Scientist: What is the target, and where does the binder sit?

Colleague: It is the bacterial transcriptional regulatory protein YpdB. The modelled site is an acidic helix with some hydrophobic side chains, plus a neighbouring loop. All structures and outcomes here are computed, and none is measured.

Scientist: The target sequence is: MMRCIVVDDDELSRSVIEDLINETDSLELIKSCEDAVEAFKVIKEEHIDLVFLDIEMPKMDGLEMLRTLSPLPQVILVTAHEKYAVESYEYDVTDFLHKPISLARFMKAVDKAYNRFENNRADITSQDKTIFIKADSRLVQINTEDILYIEALGNYMRIFTTGEQKYTILSTMKDIISKLSSDDFVRVHRSFIVRLDKIKTIEDNYIVINNKQINIGKAYKDDLTQKLNLL

The starting design, an 82-residue minibinder, is: SKFEELDEAEEKYVRLIREGKITPDELLDALLDIAKKFANDEKLLEEIVMMYFKVFAAGGEQIIYMRGMVKLVIRKIKEALQ

Predicted starting complex, target first:
């Protein structure tokens, strides 16, 4: 959930953005500000991830003030003039919203900000440690350290985790391999991927992981052996 | 209380907007009536009319601006009552 503020001296535009933020689950509105000085004060005193900033305020020095912050929050500019979209590239802003604001463009800008937000957190927490999967109609985040093994069943993949949780998702072996670290996961069968540090024993023809025996496909045995840390 | 009535009015008009059951013209009339009943502040009435013309009189209907206007006007009325 991104902690955000709105900075706009136009009361109606500010109210519209406030209302949109309050209906968006990924956003938490911390403060609604009339000018950049108030916004700067809030950002110094609170943790803020995202700023909706009106570029057409009488004073442009607010953007310069925001640049002095470390860490710098993401900025979505709000403007009535398309020409500022080109000039804003120098400010490394996340996106623009043209007035009058449309719901579709607002949601696209927020999605862009959220993707950048998650990528920066992944750099801090290692993106190889978590993945999002689509379970039913919602996204579920899984720590890959909790994954024991993955089984392919036709057009579905079953993800088995510690704590006896399992997830069935519509995906392919190719797609799920692409999202997992090859240092941590290995395909051992046409239908199985396992996490290397969860393997208890390896026999000639099968591995044991969490009391489950998984056959080793002949074509996959060499890749498995290469990835083991043998004494 | 007056604040409860204002909260109920806000919920009513947000619902009508969501359901597509109110036009910008009808919303203008409703907000002016509410503002007259509770605050009767001529500056606020002028602001409501100005909002209407800035956004809606040019031929556009925008649901999110209708909702934003309701919420702003209710807030201003509450502030006038304090």
């Amino acid at each position: 959930m991104m902690r955000c503020i709105v900075v706009d001296d136009d009361e109606l535009s500010r109210s519209v953005i406030e209302d949109l933020i309050n209906e968006t689950d990924s956003l938490e509105l911390i403060k609604s500000c009339e000018d950049a000085v108030e916004a700067f004060k809030v950002i110094k005193e609170e943790h803020i991830d995202l700023v909706f900033l009106d570029i057409e305020m009488p004073k442009m020095d607010g953007l310069e003030m925001l640049r002095t912050l470390s860490p710098l929050p993401q900025v979505i500019l709000v403007t009535a003039h398309e020409k500022y979209a080109v000039e804003s590239y120098e400010y490394d802003v996340t996106d623009f919203l043209h007035k009058p604001i449309s719901l579709a463009r607002f949601m696209k800008a927020v999605d862009k900000a959220y993707n950048r937000f998650e990528n920066n957190r992944a750099d801090i927490t290692s993106q190889d440690k978590t993945i999002f999967i689509k379970a039913d109609s919602r996204l579920v985040q899984i720590n890959t350290e909790d994954i024991l093994y993955i089984e392919a069943l036709g057009n579905y993949m079953r993800i088995f985790t510690t704590g006896e949780q399992k997830y069935t998702i519509l995906s392919t072996m190719k797609d799920i391999i692409s999202k997992l670290s090859s240092d941590d996961f290995v395909r051992v069968h046409r239908s199985f991927i396992v996490r290397l540090d969860k393997i208890k024993t390896i026999e000639d023809n099968y591995i044991v992981i969490n009391n489950k025996q998984i056959n080793i496909g002949k074509a996959y045995k060499d890749d498995l052996t290469q990835k083991l840390n043998l004494l | 209380s007056k604040f409860e009535e204002l909260d109920e009015a806000e919920e009513k008009y947000v619902r009508l907007i969501r359901e597509g059951k109110i036009t910008p013209d009808e919303l203008l009339d409703a907000l002016l009536d509410i503002a007259k009943k509770f605050a009767n502040d001529e500056k606020l009435l002028e602001e409501i009319v100005m909002m209407y013309f800035k956004v809606f009189a040019a031929g556009g209907e925008q649901i999110i601006y209708m909702r934003g206007m309701v919420k702003l006007v209710i807030r201003k009325i509450k502030e006038a009552l304090q």

How does it make contact?

Colleague: Mostly through helix 4. Binder I64 and Y65 lie against a hydrophobic patch around target V16, while R67, K71, R75 and K76 pair with the target's acidic side chains.

Scientist: What does R67H/L72Y do to the binder?

Colleague: The predicted effect is negative. In helix 4, R67 forms salt bridges with target D19 and E23, and L72 rests against target E11. Histidine is shorter and mostly neutral, and tyrosine is bulkier. Either could matter, but the variant has no reliable pose to consult. The starting design remains the incumbent, our best so far.

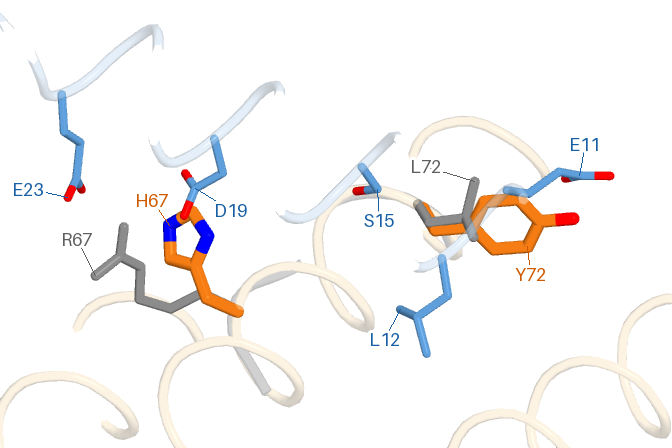
R67H/L72Y laid onto the earlier pose near target E11, L12, S15, D19 and E23, with old side chains gray, new ones orange and target residues blue. Here and below, any dashes link polar atoms that lie close in one sampled model; the discussion ignores those that don't recur across predictions.

Scientist: And V55A/R67N/R75K?

Colleague: It is predicted to bind worse. V55 in helix 3 only grazes target L12, while R75 in helix 4 pairs with target E18. The new contacts are uncertain, but asparagine cannot supply R67's charge, a plausible cost. We keep the incumbent.

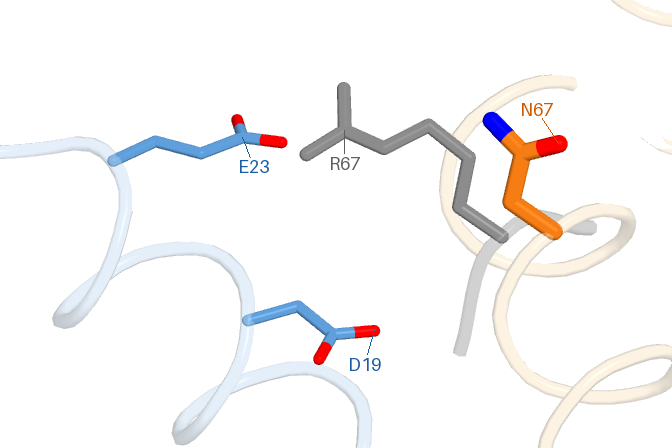
R67N with target D19 and E23.

Scientist: What about K54Q?

Colleague: Computed binding goes up. K54, in helix 3, has no lasting target contact, whereas glutamine hydrogen-bonds to target D10 and lies against L12. Binder E61 also gains contact with target I101 and S102. The amide seems to suit a spot where polar and hydrophobic surfaces meet. This becomes the incumbent.

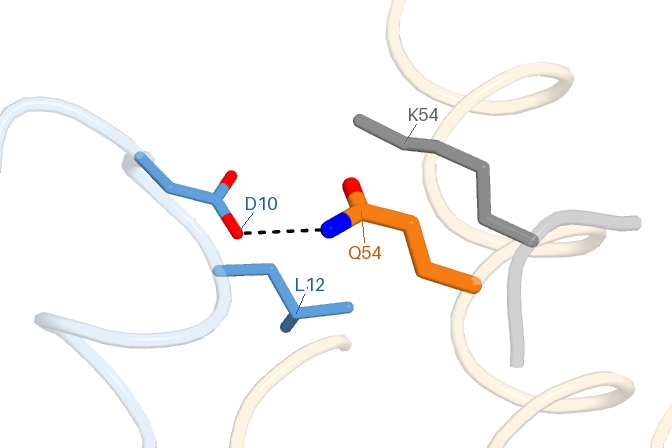
K54Q with target D10 and L12.

Scientist: How does Q54M/R75K/K76L fare?

Colleague: It gives a large predicted loss and is dropped. Methionine cannot donate Q54's hydrogen bond to target D10, and leucine cannot form K76's salt bridge with target E11, though K75 stays positive. With three mutations and no dependable pose, the blame cannot be divided.

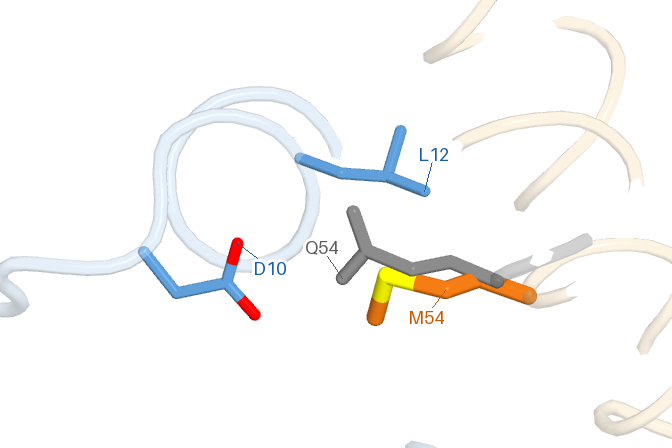
Q54M with target D10 and L12.

Scientist: And I64M?

Colleague: Computed binding goes down, so I64 stays. In the incumbent it touches target V16 and L20. Methionine keeps L20 and reaches S102 and L103 but leaves V16, while binder Y65 loses its packing against target I101. Branched isoleucine probably fits this patch more snugly.

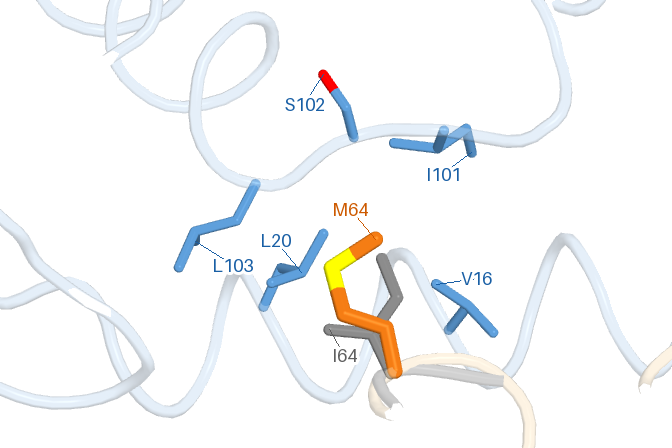
I64M with target V16, L20, I101, S102 and L103, the old binder laid onto the new pose.

Scientist: What happens with I64T/G68M?

Colleague: This design is predicted to bind far worse and is set aside. Threonine offers less hydrophobic surface to target V16 and L20. G68 in helix 4 sits close enough for its backbone to hydrogen-bond with target S15, so methionine may not fit. Both explanations are inferences, as the pose is unresolved.

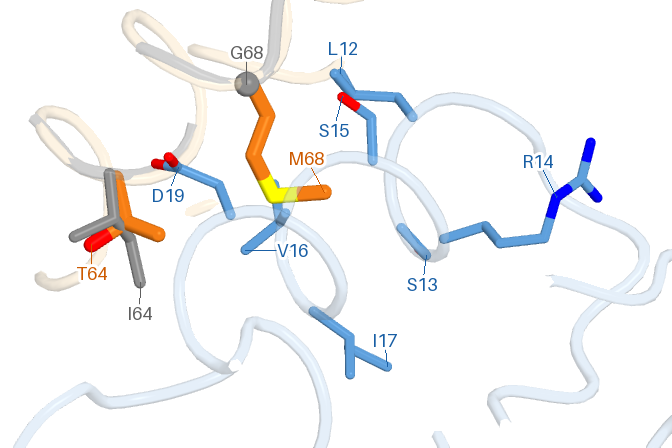
I64T/G68M laid onto the earlier pose, with target L12 through I17 and D19.

Scientist: What about I34L/F56K?

Colleague: That is a predicted gain, and both mutations carry forward. Position 34 in helix 2 and position 56 in helix 3 make no consistent target contact before or after, so contacts do not explain it.

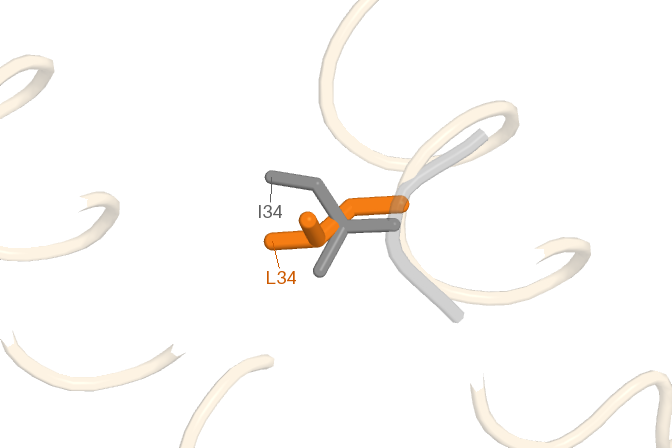
I34L, with no target residue close enough to draw.

Scientist: And L45M/M51Y?

Colleague: The predicted effect is positive, making this the incumbent. Both are in helix 3, where position 45 has no stable target contact with either residue. M51 only brushes target L12 by now, while tyrosine packs against it and hydrogen-bonds to E11. A ring tipped with a hydroxyl plausibly serves both neighbours, although its effect is not isolated from L45M.

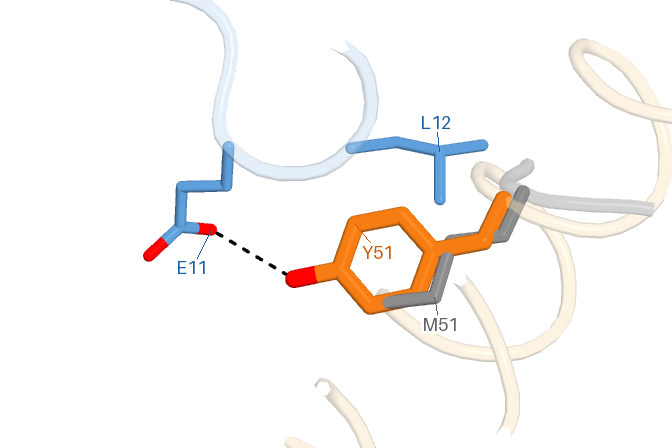
M51Y with target E11 and L12.

Scientist: How does R67Y compare?

Colleague: It is predicted to bind worse. Arginine's salt bridges with target D19 and E23 give way to a glancing contact with D19. This single mutation suggests that positive charge matters here, in line with the histidine and asparagine designs. R67 stays.

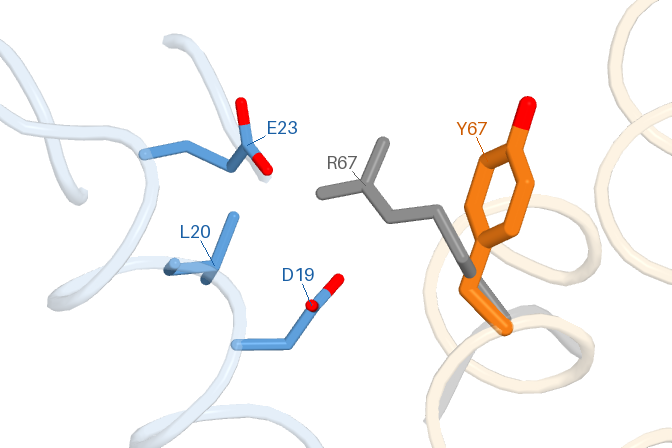
R67Y with target D19, L20 and E23.

Scientist: What does E46K/F53E/A80L do?

Colleague: Computed binding goes up, and all three join the incumbent. Positions 46 and 53 in helix 3 and 80 in helix 4 lack persistent target contacts in either design. Binder Y65 regains its packing against target I101, so the benefit may be indirect, with no single mutation to credit.

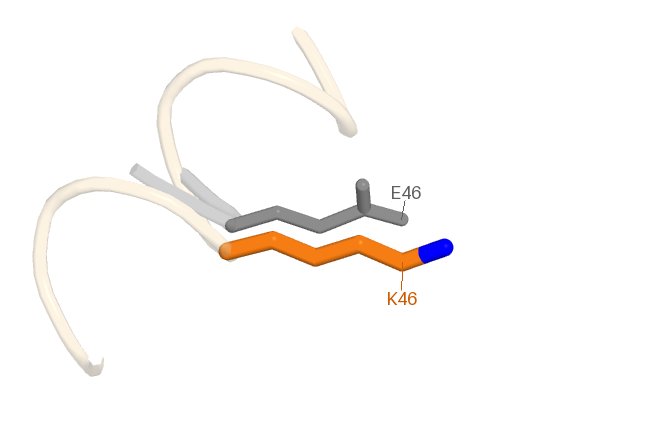
E46K, with no target residue near enough to show.

Scientist: And I64W/L72V?

Colleague: The predicted effect is strongly negative, so both are discarded. Tryptophan leaves target V16 and lies against D19, L20 and E23. L72 touches target E11 and L12, but valine keeps only E11. Binder Q54 loses its hydrogen bond to target D10, Y65 its packing on target I101, and R75 comes near the like-charged target R14. The altered side-chain sizes may shift the whole interface.

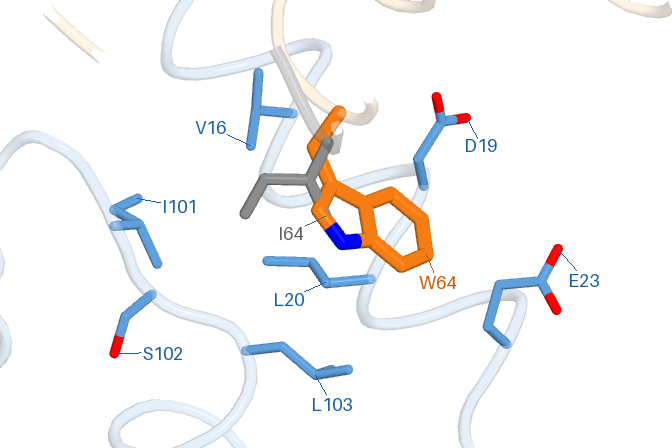
I64W with target V16, D19, L20, E23, I101, S102 and L103.

Scientist: What about A57R?

Colleague: Predicted binding is about the same. Alanine and arginine at this helix 3 position both just skim target P100, so the added length and charge apparently find no partner. The incumbent stands.

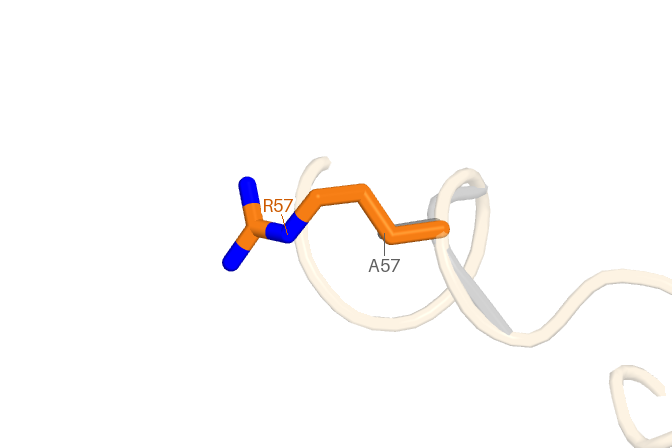
A57R, with no target residue within drawing range.

Scientist: And E47D/A58R?

Colleague: Those helix 3 mutations bring a predicted loss and are not kept. Aspartate, like glutamate, leaves a negative charge near target E11. R58 packs against target P100, which alanine hardly reaches, and binder I64 gains target I101 and S102. However, Q54's hydrogen bond to target D10 and Y65's packing on target I101 disappear, perhaps outweighing the additions.

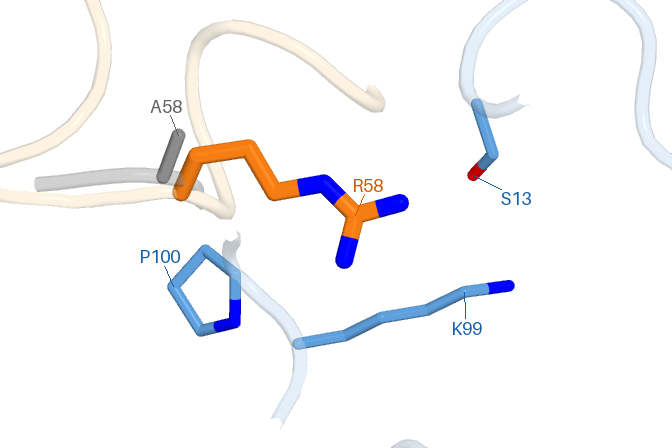
A58R with target S13, K99 and P100.

Scientist: What does L72I do?

Colleague: Computed binding goes down, and leucine stays. Isoleucine keeps target E11 but loses L12, as valine does. Branching next to the backbone probably suits this spot less well, even at equal size.

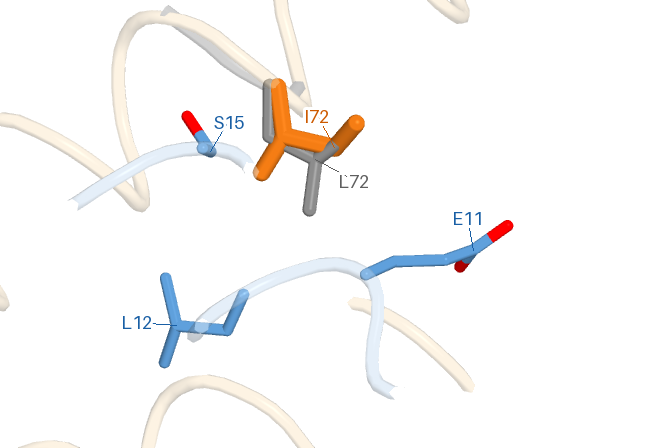
L72I with target E11, L12 and S15, the old binder laid onto the new pose.

Scientist: How about I64M/R67L/R75D?

Colleague: It is predicted to bind much worse and is not adopted. M64 again trades away target V16, touching L20 and L103, and Y65 loses its packing on target I101. L67 and D75 give up the salt bridges to target D19 and E18. A new one, from binder R18 to target E23, apparently cannot compensate.

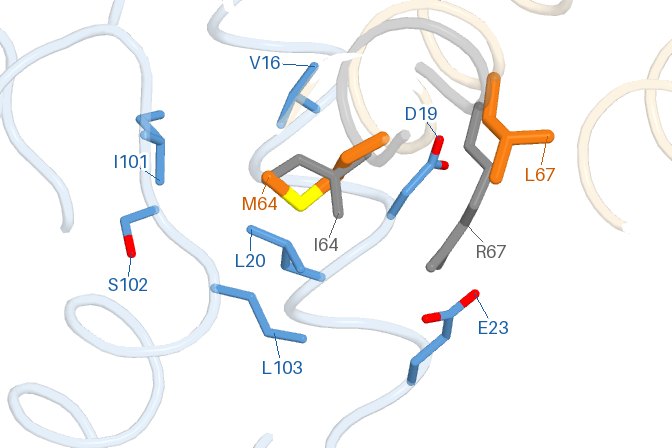
I64M/R67L with target V16, D19, L20, E23, I101, S102 and L103.

Scientist: Which design is best overall?

Colleague: The one carrying I34L/L45M/E46K/M51Y/F53E/K54Q/F56K/A80L. It is predicted to bind far better than the start, with a confidently modelled interface.

Its sequence is: SKFEELDEAEEKYVRLIREGKITPDELLDALLDLAKKFANDEKLMKEIVMYYEQVKAAGGEQIIYMRGMVKLVIRKIKELLQ

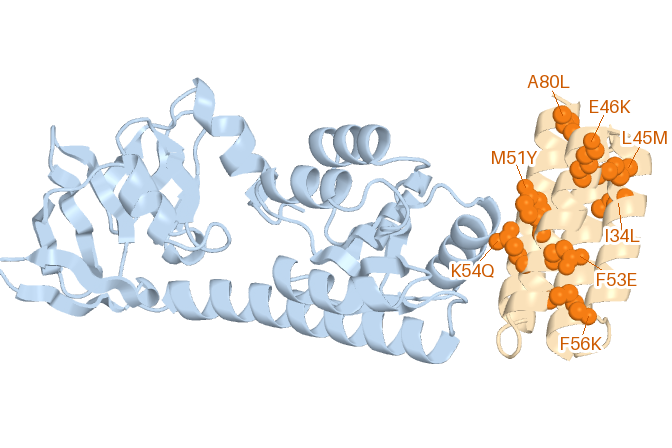
The final complex, with the target pale blue, the binder pale orange and side chains that differ from the start as orange spheres.

Scientist: So what does this target want from a binder?

Colleague: The predictions favor well-fitted hydrophobic side chains flanked by positive charge. Binder I64 covers target V16 and L20, and L72 reaches L12. Y65 spans the patch and hydrogen-bonds to the backbone of target I101, while G68 allows a close approach to S15. Binder R67 and K71 pair with target D19, R75 with E18, and K76 with E11, though K71, like Y65, is never varied. In helix 3, Y51 and Q54 each combine packing on target L12 with a hydrogen bond to an acidic neighbour.

The predictions argue against replacing I64, putting beta-branched residues at 72, or removing the charge at 67. Designs that add bulk at 68 or strip positive charge from 75 or 76 are also predicted to bind far worse, though each carries other mutations too.